The surface this nanobody covers on YmfJ, an uncharacterized protein from Bacillus subtilis, is mostly helical. It offers a stretch of hydrophobic and aromatic side chains, with acidic residues along one helix, basic residues on another, and loops adjoining them.

Target sequence: MSVLENWDSWKNFLGDRLNYAQDKGMSQDTITDLATEIGSYLANEVESKNEQEKVLADLWSVASKDEQHAIANMMVKLVENNSTH

Starting nanobody: QWQLVESGGGLVQAGGSLRLSCTASGFTETILMIGWYRQTAGNEREWVAFISLGGSINYADSVKGRFTISRDNAKNTVYLQMNSLKPEDTAVYYCAALAIDDEELNIYWGQGTPVTVSS

A model of the two together, with the target as the first chain:
């Protein structure tokens, strides 16, 4: 089962990867930049697997660069408390 | 078959400079970030610098102002220019790539290139 099939699994996966980056000493700015690049990849290269991913991809597609960074920052905050670590 | 091939390490006196290179090839995934970690004996790998696919650059506080990361997309190569080197910069430097496909985000490591800074 893909970690991208389910919104809760996706959040846990993202949270685990961002926590790993944090544990390896990456700065918070680097973590937000990673989340931004993940968002751009998913919006441009990956078919959404659920309604939540579809909403996120739609917002991303109309967002400016600054708005994408803001969405990424909100996703980082959201998954910070959702880690399965 | 993917590869990350580092080069440019060596021995240098304190205050000197070295330039490291890492060439990425054979990846089917999208590389979202590529850069450098370093490791001293008996310690975990320490993050040094990353450059993102979109061009954002980040450095560890310990190297800011002394190290510069850059990328040549035509050669699929990332560089680390290390200036004003100190003995505490002595480490094995590893190229690292964070890459994603539809279902997975993975980190990939080069074999490492040793850097020694003598006082």
């Amino acid at each position: 089962m893909s970690v991208l099939e389910n919104w809760d699994s996706w959040k846990n996966f993202l949270g685990d990867r961002l926590n790993y980056a944090q544990d390896k000493g990456m700065s918070q700015d680097t973590i937000t930049d990673l989340a931004t690049e993940i968002g751009s990849y998913l919006a441009n290269e990956v078919e959404s697997k659920n309604e939540q991913e579809k909403v996120l991809a739609d917002l991303w597609s109309v967002a400016s660069k600054d708005e994408q960074h803001a969405i990424a920052n909100m996703m980082v905050k959201l998954v910070e408390n959702n880690s399965t670590h | 078959q993917w590869q990350l091939v580092e080069s440019g390490g060596g021995l240098v006196q304190a205050g000197g400079s070295l330039r490291l290179s890492c060439t990425a090839s054979g990846f089917t995934e999208t590389i979202l970030m590529i850069g450098w970690y370093r490791q001293t004996a008996g310690n975990e790998r320490e993050w040094v610098a990353f450059i993102s696919l979109g061009g954002s650059i980040n450095y560890a506080d310990s190297v800011k102002g002394r190290f510069t990361i850059s990328r040549d997309n035509a050669k699929n190569t990332v560089y680390l220019q290390m200036n004003s080197l100190k003995p505490e910069d002595t480490a094995v430097y590893y190229c690292a790539a964070l890459a994603i496909d539809d279902e997975e985000l993975n980190i990939y490591w080069g074999q490492g290139t040793p850097v020694t800074v003598s006082s």

None of these binders has been made or tested, so every structure and binding effect is a prediction. Residues are numbered sequentially along each chain, not by an antibody scheme. Each candidate is built from, and compared with, the working design, meaning the best so far.

Problem. Binder E104, in CDR3, only grazes target F13. Where is E104S predicted to belong: stronger binder, weaker binder, or no change?

Solution. No change is predicted, and the mutation is not kept. Serine also just brushes F13, suggesting that neither side chain contributes much.

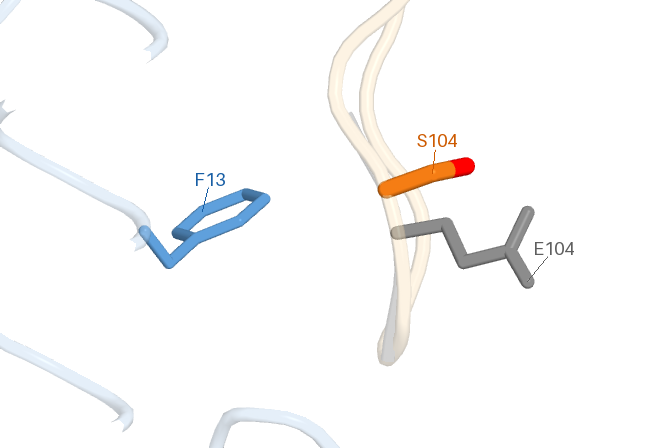
E104S is shown near target F13, with the old side chain gray, the new one orange and the target's residues blue. The close-ups each come from a single predicted structure, whose polar contacts are dashed; the discussion ignores those that don't recur across predictions.

Problem. In CDR2, binder S52 hydrogen-bonds to target E37, while binder N58 lies against target D29 and T30 and hydrogen-bonds to D33. Binder E104 skims target F13. Consider S52R/N58T/E104I. Does it raise, lower, or preserve predicted binding?

Solution. It lowers predicted binding sharply and is dropped. The nanobody cannot be placed reliably, so its new contacts are unknown. Disrupting the hydrogen bonds to the acidic helix is a plausible cause, but no single mutation can be blamed.

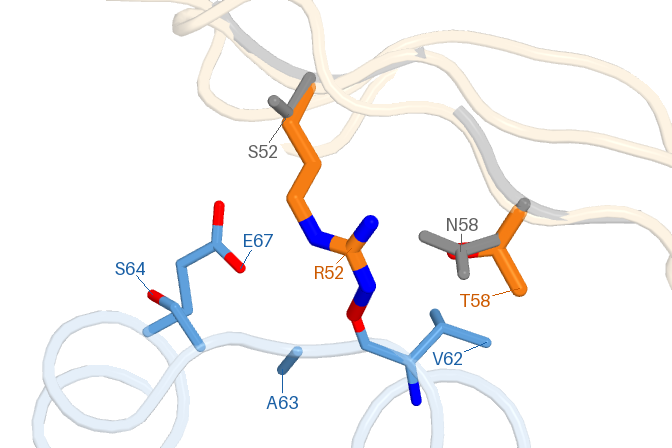
N58T and S52R appear with target V62, A63, S64 and E67, the old binder overlaid on the new pose.

Problem. S52K alone replaces the binder serine that bonds to target E37. Is it expected to bind less well than the working design?

Solution. No, comparable binding is expected, but in a different pose. Binder K52 meets target L59, hydrogen-bonds to the V62 backbone and forms a salt bridge with E67. The tie therefore does not show that lysine fits the original site. Serine stays.

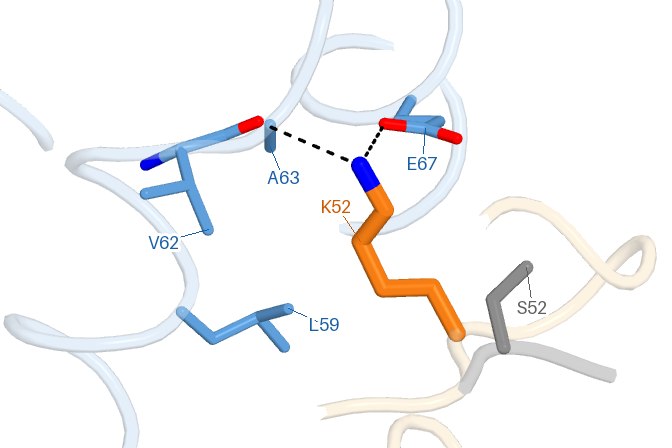
S52K appears with target L59, V62, A63 and E67, the old binder overlaid on the new pose.

Problem. Binder T30 in CDR1 rests on target Y41, binder S56 in CDR2 touches target D33, and the backbone of binder D102 in CDR3 hydrogen-bonds to Y41. What is T30D/S56M/D102P likely to do to modelled binding?

Solution. Diminish it greatly, according to the prediction, so it is set aside. No dependable pose emerges to explain why. A new carboxylate near an acidic helix could be costly, but these mutations are not separated.

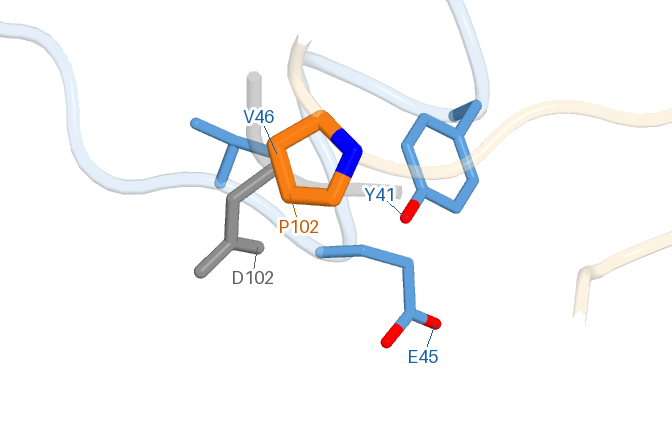
D102P is shown with target Y41, E45 and V46.

Problem. Binder L53 in CDR2 hardly reaches target E37, binder D102 makes its backbone bond to target Y41, and binder E104 grazes target F13. Is L53K/D102P/E104S predicted to be a stronger binder, a weaker one, or unchanged?

Solution. It is a stronger binder in the prediction and becomes the working design. Binder K53 and S104 remain peripheral, while P102 loses the backbone bond and only brushes target V3 and Y41. The contacts do not explain the gain. Removing two acids and adding a lysine may suit the acidic surface nearby. Evidently proline at 102 is not ruinous in every setting.

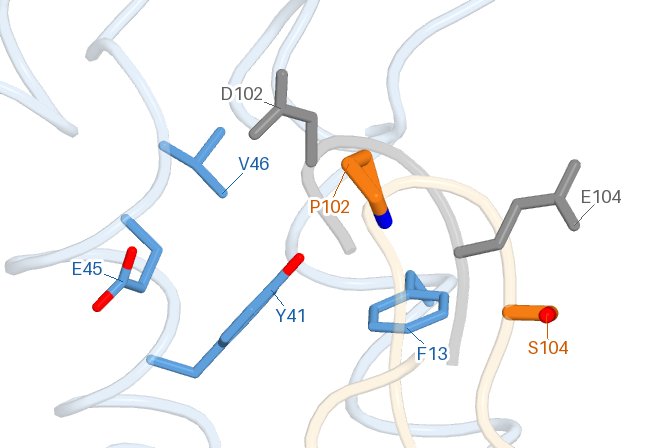
D102P and E104S are shown with target F13, Y41, E45 and V46.

Problem. Binder P102 now sits at the fringe of target V3 and Y41. Consider P102I. Does computed binding rise, fall, or hold?

Solution. Predicted binding rises, and the mutation is carried forward. Binder I102 lies against target V46, and its backbone hydrogen-bonds to Y41. Hydrophobic contact and a less constrained backbone may help, at least in this version of CDR3.

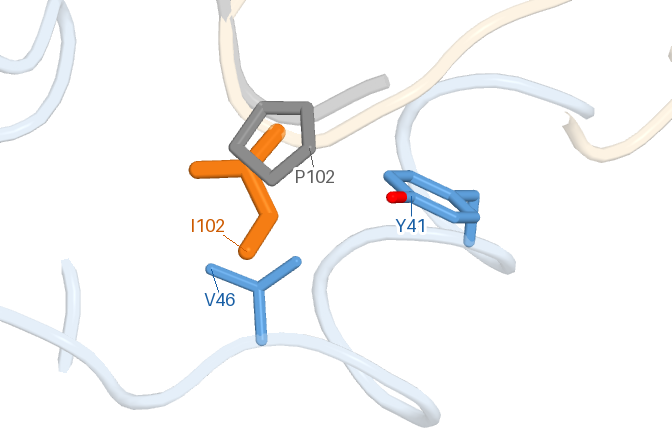
P102I is shown with target Y41 and V46.

Problem. In CDR3, binder L98 contacts target M26 and L34, and binder I107 contacts target Y20. Would one expect L98I/I107F to bind less well?

Solution. No, slightly better binding is expected, and both mutations join the working design. Binder I98 keeps the same partners, while F107 spans target Y20, A21 and M26. Binder L105 trades target L34 for F13 and I38, and binder I102 loses its backbone bond. The ring may cover this hydrophobic patch more fully, though L98I could share the credit.

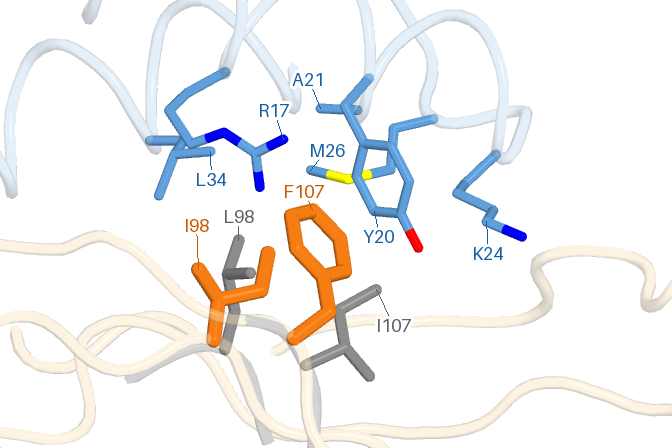
I107F and L98I are shown with target Y20, A21, M26 and L34.

Problem. Binder S56 sits against target D33. What is S56R likely to do?

Solution. Likely nothing to predicted binding, so serine remains. Arginine touches target D33 and H69 without forming a salt bridge. Its extra reach may be offset by the cost of ordering a flexible side chain.

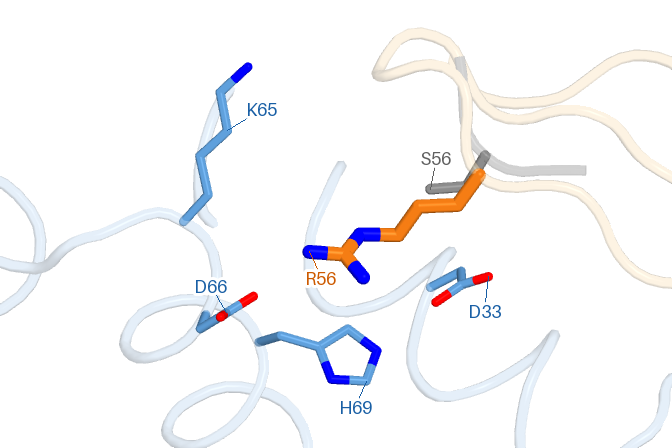
S56R is shown with target D33, K65, D66 and H69.

Problem. Binder I102 leans on target V46. Which bin does the prediction give I102H: stronger, weaker, or no change?

Solution. No change is computed, and isoleucine stays. Histidine keeps the V46 contact and regains the backbone bond to target Y41, while binder I100 loses target I38. The position does not seem to require an aliphatic side chain.

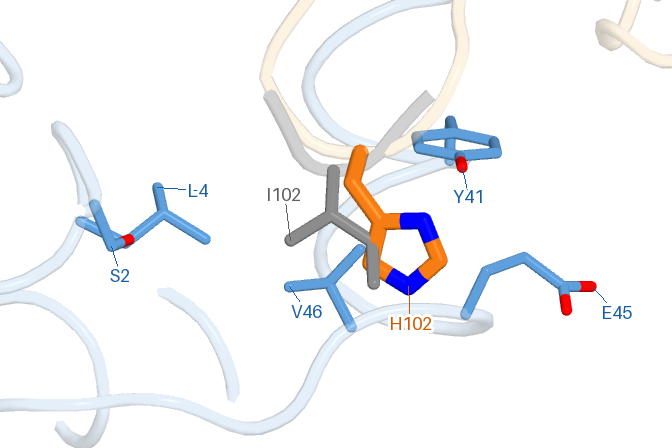
I102H is shown with target S2, L4, Y41, E45 and V46.

Problem. Binder D101 in CDR3 scarcely meets target Y41, and binder F107 covers target Y20, A21 and M26. Consider D101N/F107W. Does it raise, lower, or preserve modelled binding?

Solution. It lowers predicted binding slightly and is not adopted. Binder N101 stays marginal and W107 keeps the same partners, but binder F50 loses target M26 and T30, and binder W47 loses target S27. The larger ring may unsettle neighboring packing, although this pair cannot establish that.

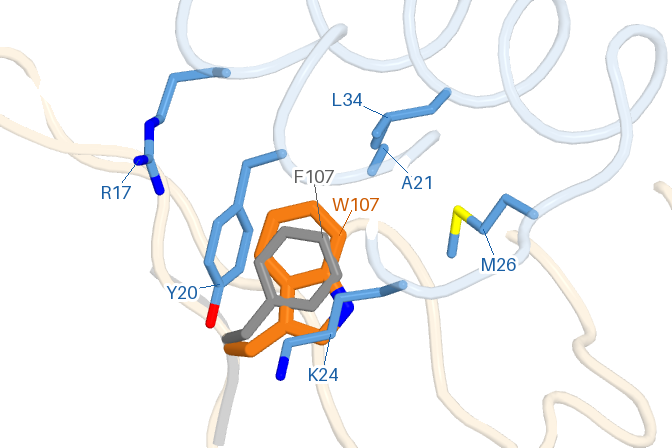
F107W is shown with target Y20, A21, K24 and M26.

Problem. With binder D101 grazing target Y41 and binder I102 on target V46, is D101T/I102P expected to bind less well than the working design?

Solution. No, similar binding is predicted, and the working design stands. Threonine is as peripheral as aspartate, and proline now reaches V46, which may let it substitute for isoleucine.

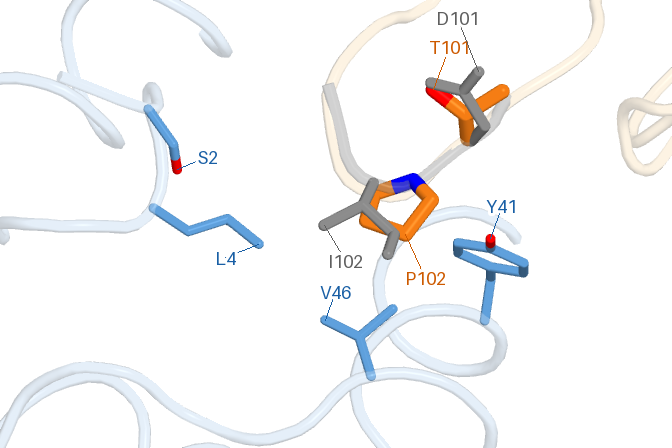
I102P and D101T are shown with target S2, L4, Y41 and V46.

Problem. What is I102P likely to do alone, given binder I102's contact with target V46?

Solution. Likely nothing: the prediction is about level, and isoleucine is retained. Proline again contacts V46, which it did not do appreciably before L98I/I107F. Isoleucine's earlier advantage may thus depend on the rest of the loop.

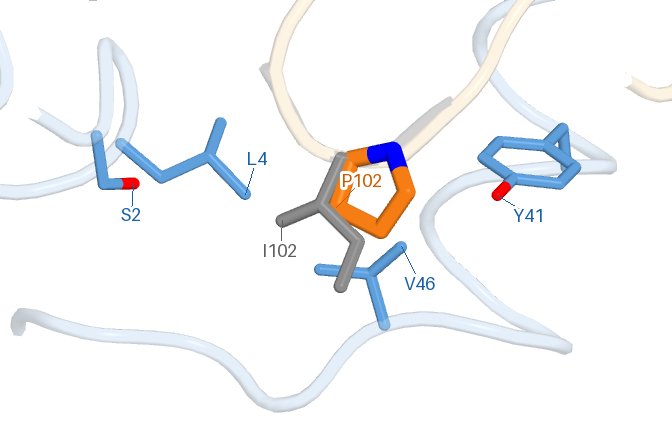
I102P is shown with target S2, L4, Y41 and V46.

Problem. Binder L105, in CDR3, nestles against target F13, R17 and I38, with a backbone hydrogen bond to R17. Is L105M predicted to sort as stronger, weaker, or unchanged?

Solution. Unchanged in the model, so leucine stays. Methionine keeps the backbone bond and contacts target R17, L34 and I38. Exchanging one hydrophobic partner for another appears to be an even trade.

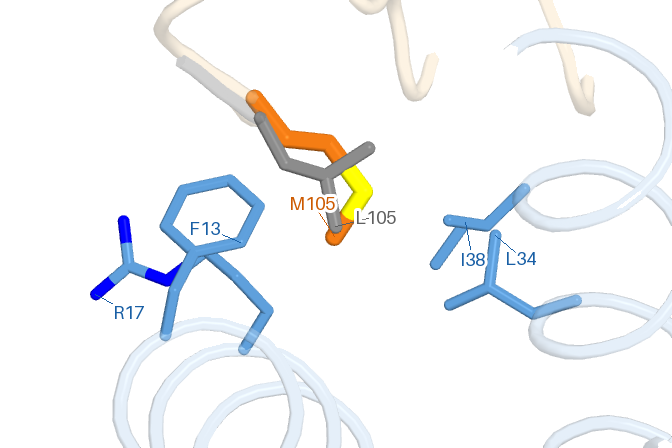
L105M is shown with target F13, R17, L34 and I38.

Problem. Binder D101 makes only glancing contact with target Y41. Consider D101T alone. Does computed binding rise, fall, or hold?

Solution. Predicted binding holds, and the mutation is left out. Threonine engages Y41 no further, so there is probably little to gain or lose.

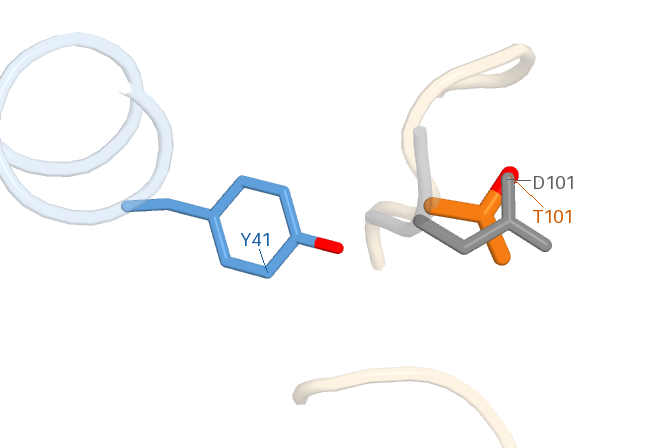
D101T is shown beside target Y41.

Problem. Binder K53 lies just within reach of target E37. Should one expect K53N to bind less well?

Solution. No, comparable binding is expected, and lysine stays. Asparagine also just skims E37. This suggests that the lysine's positive charge is dispensable, and cautions against crediting it for the earlier gain.

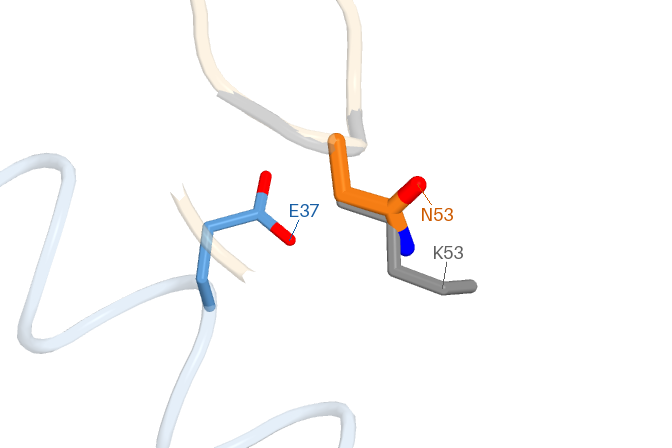
K53N is shown beside target E37.

Problem. Binder S56 contacts target D33, and binder D101 brushes target Y41. What is S56R/D101N likely to do?

Solution. Likely nothing, by the prediction, and neither mutation is kept. Binder R56 now forms a salt bridge with target D33 and touches H69, while binder N101 remains marginal. Charged groups give up water to pair, which may cancel the benefit.

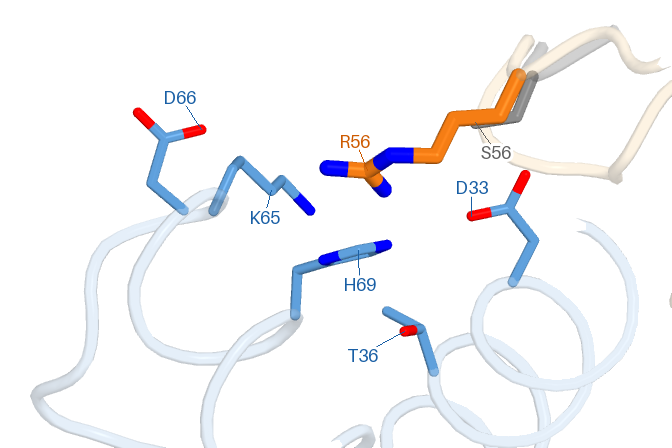
S56R is shown with target D33, T36, K65, D66 and H69.

Problem. Binder F107 rests on target Y20, A21 and M26. Where is F107W alone predicted to belong: stronger, weaker, or no change?

Solution. It is predicted to be plainly weaker, so phenylalanine stays. Tryptophan reaches the same residues, but binder F50, I98 and L105 lose target T30, L34 and F13, respectively. Both tryptophan candidates lose packing elsewhere, suggesting that the indole is too bulky to let its neighbors settle.

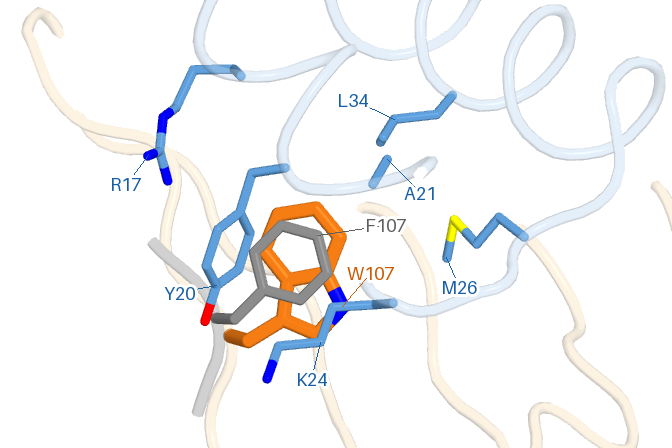
F107W is shown with target R17, Y20, A21, K24, M26 and L34.

The best design overall carries L53K/L98I/D102I/E104S/I107F. It is predicted to bind far better than the start, and its interface is modelled with confidence.

Final nanobody: QWQLVESGGGLVQAGGSLRLSCTASGFTETILMIGWYRQTAGNEREWVAFISKGGSINYADSVKGRFTISRDNAKNTVYLQMNSLKPEDTAVYYCAAIAIDIESLNFYWGQGTPVTVSS

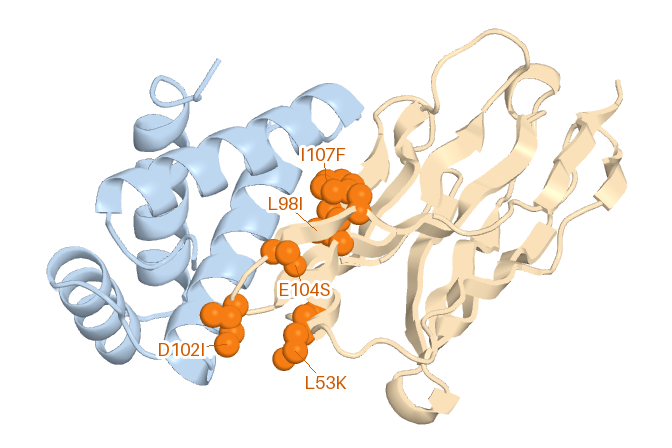
The whole final complex is shown with the target pale blue, the binder pale orange and the side chains that differ from the start as orange spheres.

What, then, does this target want? The predictions favor closely fitted hydrophobic side chains in CDR3: binder I98 on target M26 and L34, binder I100 on target I38 and Y41, leucine or methionine at 105 against target R17 and I38, and phenylalanine at 107 over target Y20, A21 and M26. Binder L32, M33, Y37, W47 and F50 extend this packing, though no candidate varies them.

Along the acidic helix, the favored designs keep small polar partners, with binder S52 and the G54 backbone bonded to target E37, and binder N58 to target D33. Binder position 102 accepts isoleucine, histidine or proline against target V46 in the final loop, while the substitutions tried singly at binder 53, 56, 101 and 104 matter little.

The predictions argue against tryptophan at 107. They also suggest caution with long basic residues at 52, which accompany a changed or unreliable pose, and with T30D and S56M in the binder, whose separate effects are unknown. An added hydrogen bond or salt bridge at the rim is not, by itself, a reason to expect tighter binding.